Mutating a nanobody against a GIY-YIG domain-containing protein

The target, a GIY-YIG domain-containing protein from Flavobacteriaceae (possibly one domain of it): MYFVYVLQSLKDGRLYKGMAEDVEERLIQHNRGENRSTKGFLPWKLVYSKGFTSRLEAREYEKYLKSGVGREFLRRIV

The starting binder, a nanobody of 119 residues: QVQLQESGGGLVQPGGSLRLSCAASGFTFRYSLMSWVRQAPGEGREWVSTIMWDIDLTYYADSVKGRFTIARDNVKNTLYLLMDSLKSDDTAVYYCARYMLGNNGTDYWGQGTQVTVSS

This is the structural model for those sequences.
């Protein structure tokens, strides 16, 4: 099972979009400062996730969330 | 059903201390990311502090760092905020917040407890 997830910084409200097999473990890694893109804006909370059985489908959904249309979708639910 | 009940607020002089508590029920407390947020009159909500669920990692807004301490008691299902060296700018309603993990869950807040710091 592959998850596409979105984090929101509690510090300044910015979003981060990623993919993982274990979102809980990945969120812990982010909040420990183990990711260069997110360590400057700790801590993060999970605001969205969606599961897929295919890695390819998850990757395509991640690309969608990073697009202009996907950003608008996230703005409405975050 | 999720319930969060804040307590421990009150009127205090600058330089004073308070301990806020948040009693939690209706969810698995020990596996929840728990936060304190505050809202002063006429302002938006301001994040104050967060504690992680499975590792005792803690985080603080710059405005409270070194003065406030967040803690949790997983036996009593209670979140705490120990506030020292209080200033008038700390006057606000303080909310205990729980954030969902996965499945597009909803953030939950309690009813809040008033903290007033005045000379």

The site on the target combined a helical face (V23, E24, L27, I28, N31, R32), strand residues (F3 and W44 to S49) and loop residues (L10, K11, L42, P43). At the start, the binder's CDR2 lay against target I28, N31 and the loops, framework W47 also covered the loops, and CDR3 reached target L10, E24, K45 and L46. Numbering is sequential along each chain, and mutations are always in the binder. All structures and outcomes here are a model's predictions, presumably sensible but never measured.

Candidate L33->R + Y99->N was predicted to bind far worse than the start. Binder L33 in CDR1 had only grazed target N31 and W44, while Y99 in CDR3 had rested against target L10 and K45. The variant could not be placed reliably. Losing the ring or adding a long, charged side chain could each have been responsible.

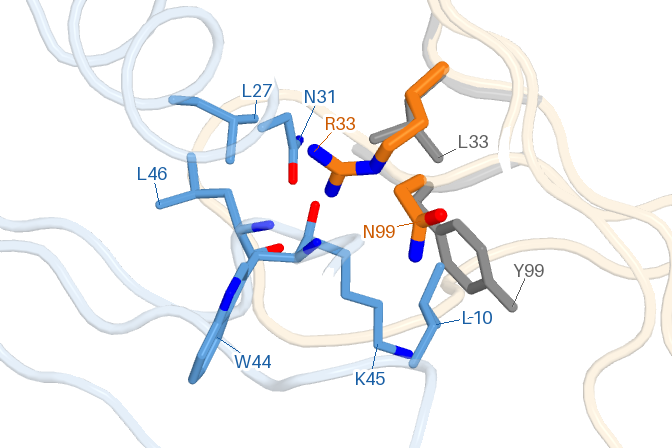
L33->R + Y99->N overlaid on the earlier pose near target L10, N31 and K45, with old side chains gray, new ones orange and target residues blue. Throughout, dashed lines are the polar contacts of just the one model drawn; the description keeps to bonds found in a majority of the models.

The mutation I55->V was predicted to be neutral and was not kept. In CDR2, the isoleucine had made no lasting contact and the valine merely brushed target R32, so little was at stake.

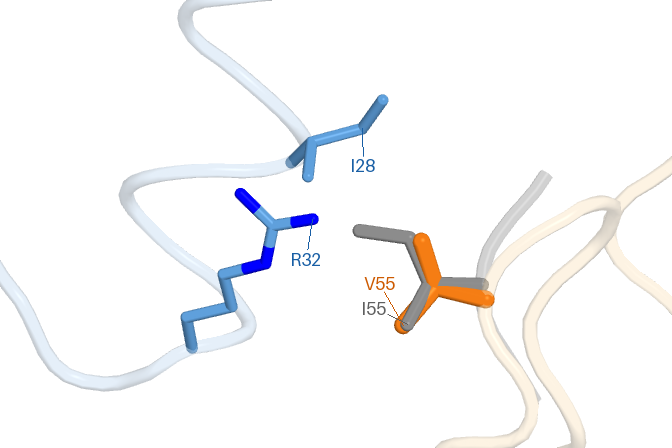
I55->V beside target I28 and R32.

With S35->L + Y59->S, the modelled interface deteriorated sharply. Binder S35 in CDR1 had scarcely reached target L10, but Y59 in CDR2 had hydrogen-bonded to the backbone of target N31 and nestled against N31, L42 and P43. No dependable pose remained. Serine has a hydroxyl but lacks tyrosine's reach and surface, although crowding by the new leucine may also have mattered.

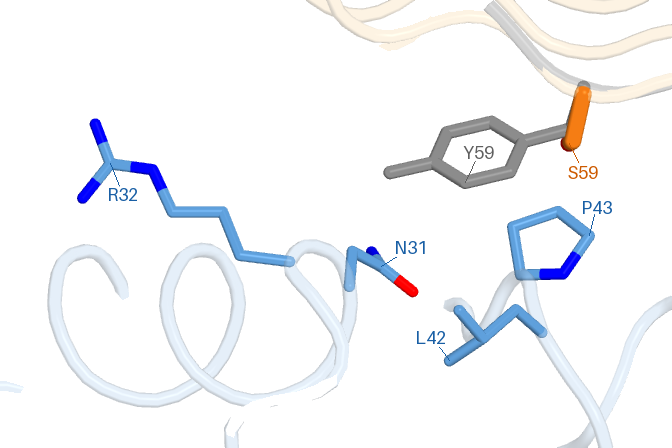
Y59->S overlaid on the earlier pose near target N31, L42 and P43.

Candidate M52->N + W53->Y was predicted to be strongly deleterious. Both CDR2 residues had covered target I28, with the methionine also meeting target N31. The variant's placement was uncertain, plausibly because smaller, more polar side chains shield an exposed isoleucine poorly.

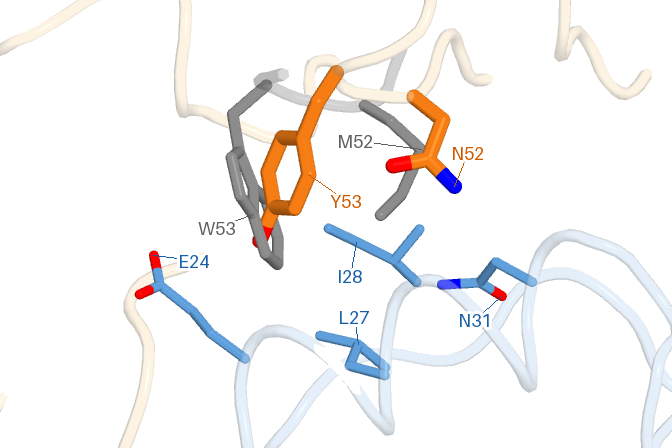
M52->N + W53->Y near target L27, I28 and N31.

L101->A was predicted to be harmless, though it brought no gain. This CDR3 leucine had leaned on target E24 and L46, whereas alanine only skimmed L46. A visible contact can evidently contribute little.

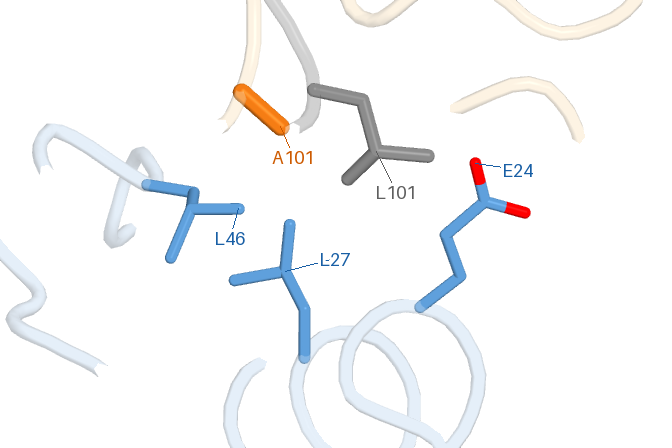
L101->A near target E24, L27 and L46.

With Y31->R, the modelled interface improved, and this became the best design so far. The CDR1 tyrosine had found no stable partner, while arginine formed a salt bridge with target E24. Its long, positive side chain suited an acidic residue on the helix.

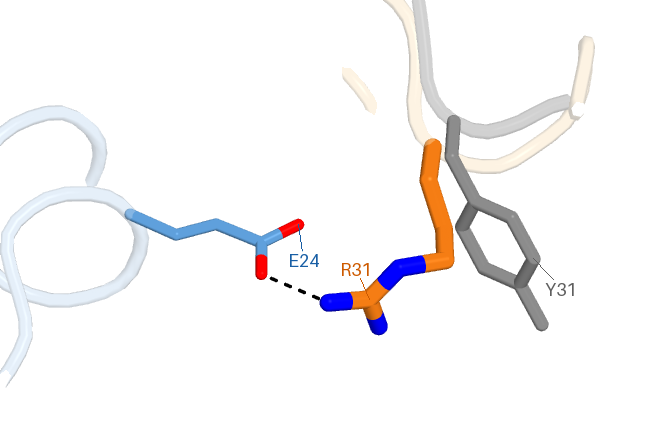
Y31->R beside target E24.

G105->W, made with binder R31 carried forward, was predicted to be neutral. The CDR3 glycine had lightly touched target V47, and tryptophan made no persistent contact, so its extra surface apparently went unused.

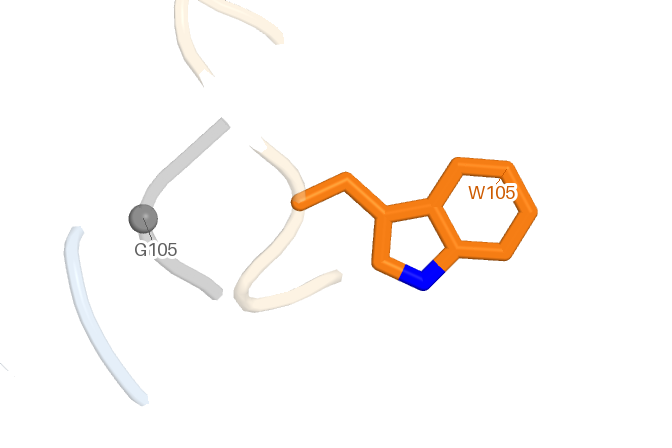
G105->W with the old binder overlaid on the new pose and no target residue close enough to draw.

Candidate R31->Y + W53->Y was predicted to bind worse than the best design so far. The reversion removed the salt bridge to target E24. At binder position 53, tryptophan had spanned target L27 and I28, but tyrosine reached only I28. Since the reversion undid an earlier gain, the cost of the smaller ring remained unclear.

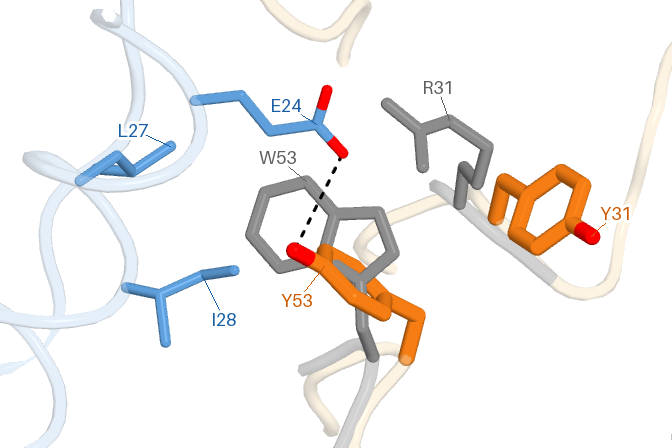
R31->Y + W53->Y near target E24, L27 and I28.

The pair L57->E + N104->L was predicted to be harmful. Binder L57 in CDR2 had lain along target R32, while N104 in CDR3 had met target Y48 and hydrogen-bonded to the backbone of S49. Glutamate might have paired with the arginine, but no trustworthy pose emerged to show this or to separate the two effects.

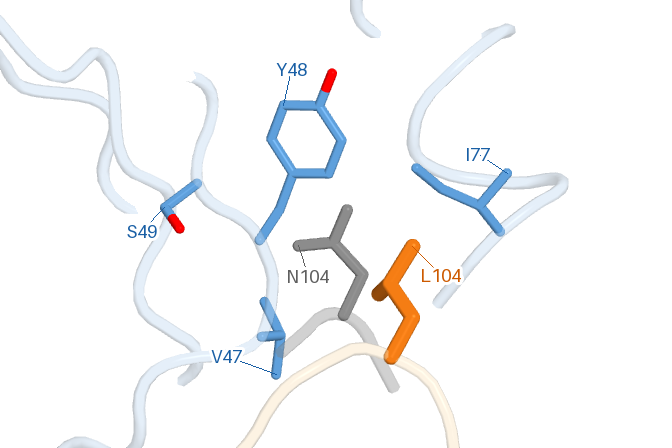
N104->L near target V47, Y48 and S49.

For R31->D + Y59->I, predicted binding was far worse, and the binder's position became uncertain. Aspartate put a negative charge where arginine had paired with target E24. Isoleucine lacked both the hydroxyl that had bonded to target N31 and the ring that had covered target L42 and P43. Either change could have been costly.

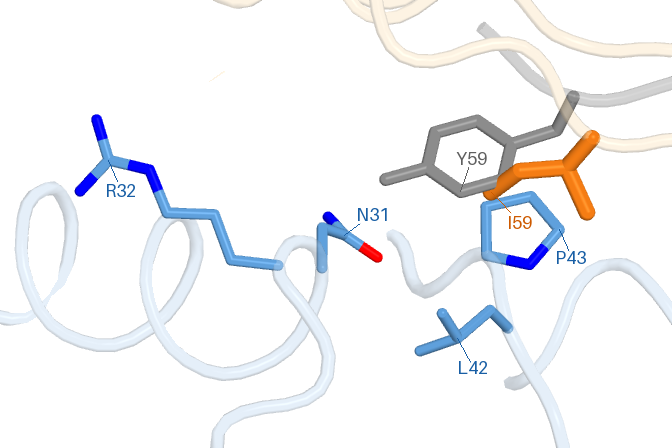
Y59->I near target N31, L42 and P43.

The modelled interface deteriorated with S35->N. Both side chains only grazed target L10, yet binder N104 lost its contact with target Y48. The local contacts did not explain the result, though the larger residue may have nudged CDR3.

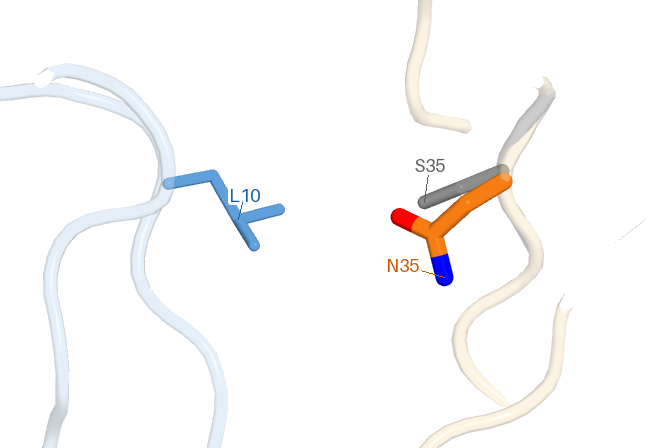
S35->N beside target L10.

Candidate L57->G + Y59->V was predicted to be very harmful and gave no reliable pose. Glycine removed the side chain that had met target R32, and valine could not offer tyrosine's hydrogen bond to target N31. Every replacement of binder Y59 fared badly, but each came with a second mutation, so its importance remained an inference.

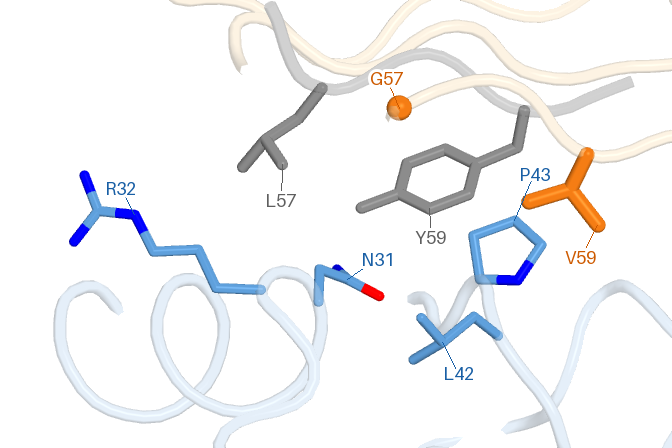
L57->G + Y59->V near target N31, R32, L42 and P43.

N104->R left predicted binding about the same. Arginine gave up the asparagine's contact with target Y48 and its hydrogen bond to S49, and found no steady replacement. Those contacts therefore seemed dispensable, and their loss alone probably explained neither L57->E + N104->L nor S35->N.

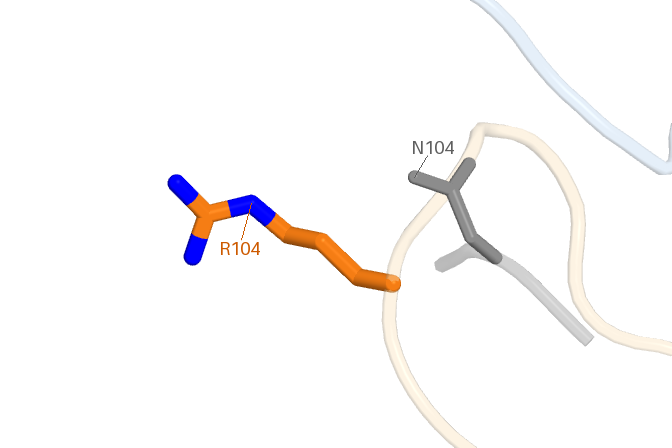
N104->R with the old binder overlaid on the new pose and no target residue within drawing range.

T50->F + L101->Y was predicted to be neutral. Phenylalanine in CDR2 met target L10 and P43 just as threonine had, and tyrosine took over leucine's contact with target E24. Binder N104 slipped off target Y48. The larger rings reached no new partners and were not kept.

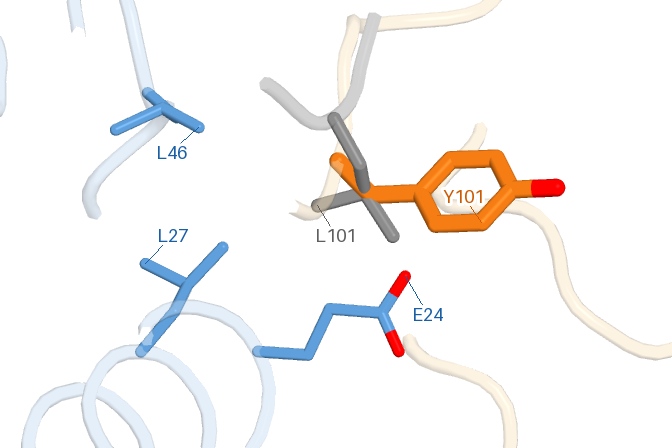
L101->Y near target E24, L27 and L46.

Candidate Y99->F + G105->Y was predicted to bind far better and became the best design so far. Phenylalanine retained the contacts with target L10 and K45. Where glycine had hardly reached target V47, tyrosine lay along the strand from L46 to S49 and hydrogen-bonded to S49. Binder M100 gained contacts with target L27, K45 and L46, while binder M52 left target I28 and N31, and binder L101 left target E24.

Strand coverage was a plausible source of the gain, although neither mutation was tested alone. Tryptophan at binder position 105 had achieved nothing, which suggested that tyrosine's shape and hydroxyl, or its pairing with F99, mattered more than bulk.

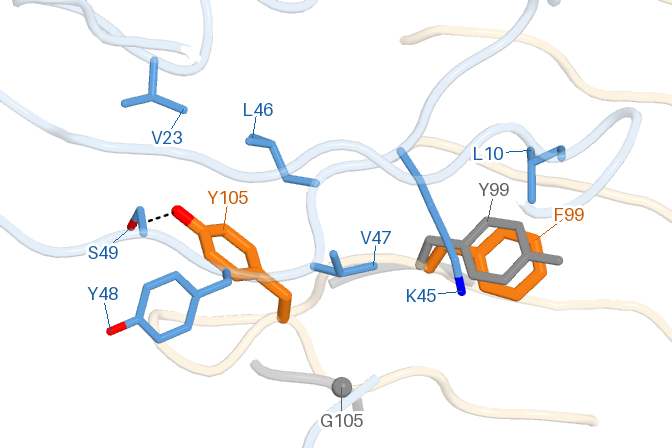
Y99->F + G105->Y near target L10 and K45 to S49, with the old binder overlaid on the new pose.

F99->W, made on the binder carrying R31, F99 and Y105, was predicted to be strongly deleterious. Tryptophan still met target L10 and K45, but binder M100 lost its new contacts. Binder L33 reached target K45 and binder M52 returned to the helix, without compensating. The larger ring may have disturbed the seating of CDR3.

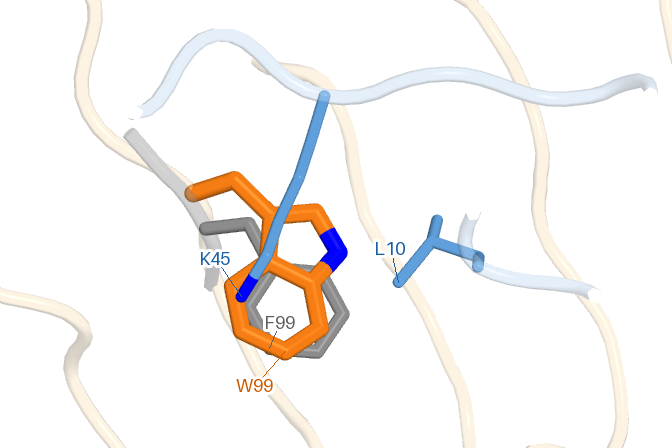
F99->W beside target L10 and K45.

With T50->V + D54->E, the modelled interface deteriorated greatly. Valine kept target P43 but lost L10. Binder D54 in CDR2 had formed a salt bridge with target R32, which the longer glutamate failed to keep. The pose shifted: binder W47 traded contact with target K11 for a hydrogen bond to the L10 backbone, and binder W53 and M100 left target I28 and L27, respectively. Even conservative mutations can alter a whole fit.

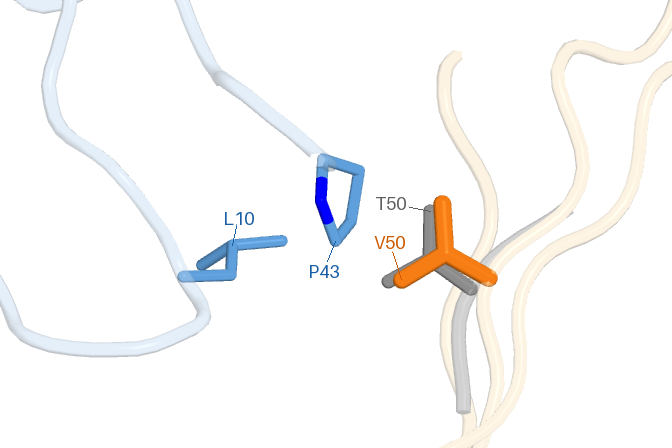
T50->V beside target L10 and P43.

R31->E was predicted to bind far worse. In the best design so far, the arginine only brushed target E24, and glutamate made no stable contact at all. Binder M100 also lost target K45. Repulsion from target E24 was a likely cause, since charges interact without touching.

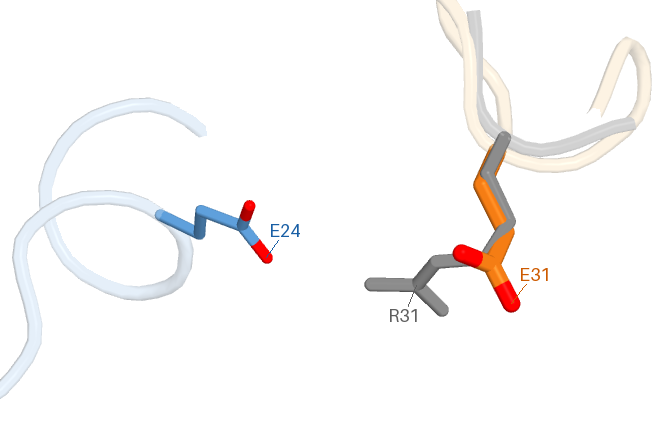
R31->E beside target E24.

D107->E was predicted to be beneficial and was kept. Both acids formed a salt bridge from CDR3 to target K45. Binder L33 gained that lysine too, and binder M52 regained target I28 and N31, while binder T50, W53 and M100 lost target L10, I28 and L27, respectively. The longer side chain may have let the binder settle better, but similar shifts had accompanied harmful mutations, so the contacts did not fully explain the gain.

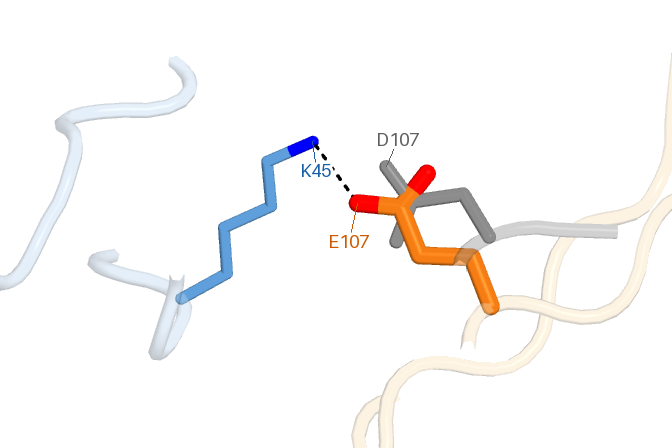
D107->E beside target K45.

The best design overall carried Y31->R + Y99->F + G105->Y + D107->E. It had a confidently modelled interface and was predicted to bind far better than the start.

Its sequence: QVQLQESGGGLVQPGGSLRLSCAASGFTFRRSLMSWVRQAPGEGREWVSTIMWDIDLTYYADSVKGRFTIARDNVKNTLYLLMDSLKSDDTAVYYCARFMLGNNYTEYWGQGTQVTVSS

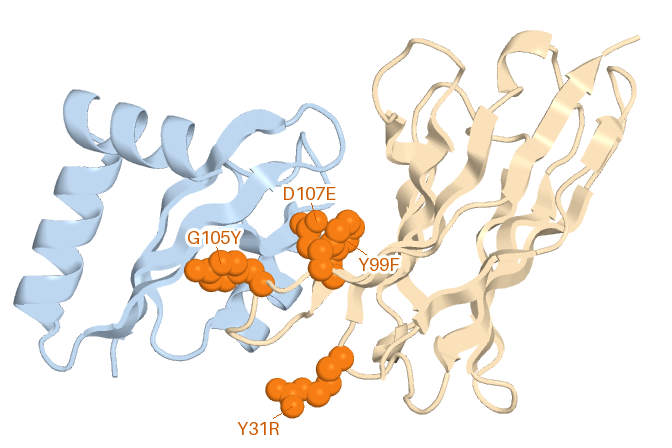
The final complex, with the target pale blue, the binder pale orange and side chains that differ from the start as orange spheres.

The predictions favored a binder that matched the target's charges and covered its strand. That meant arginine at binder position 31 for target E24, glutamate at 107 for target K45, and tyrosine at 105 along target L46 to Y48, together with phenylalanine at 99 against target L10 and K45. Around these, binder W47 and Y59 supplied aromatic surface for the target loops, with Y59 also bonding to the backbone of target N31. Hydrophobic binder M52, I55 and L57 lined the helix, and binder N103 provided the final hydrogen bond to target S49.

The predictions disfavored an acid at binder position 31, tryptophan at 99 and larger residues at 35. On the evidence of paired mutations only, they also favored keeping binder Y59, M52 with W53, and T50 with D54. Binder positions 55, 101 and 104 tolerated the single mutations tried, but offered no predicted gain.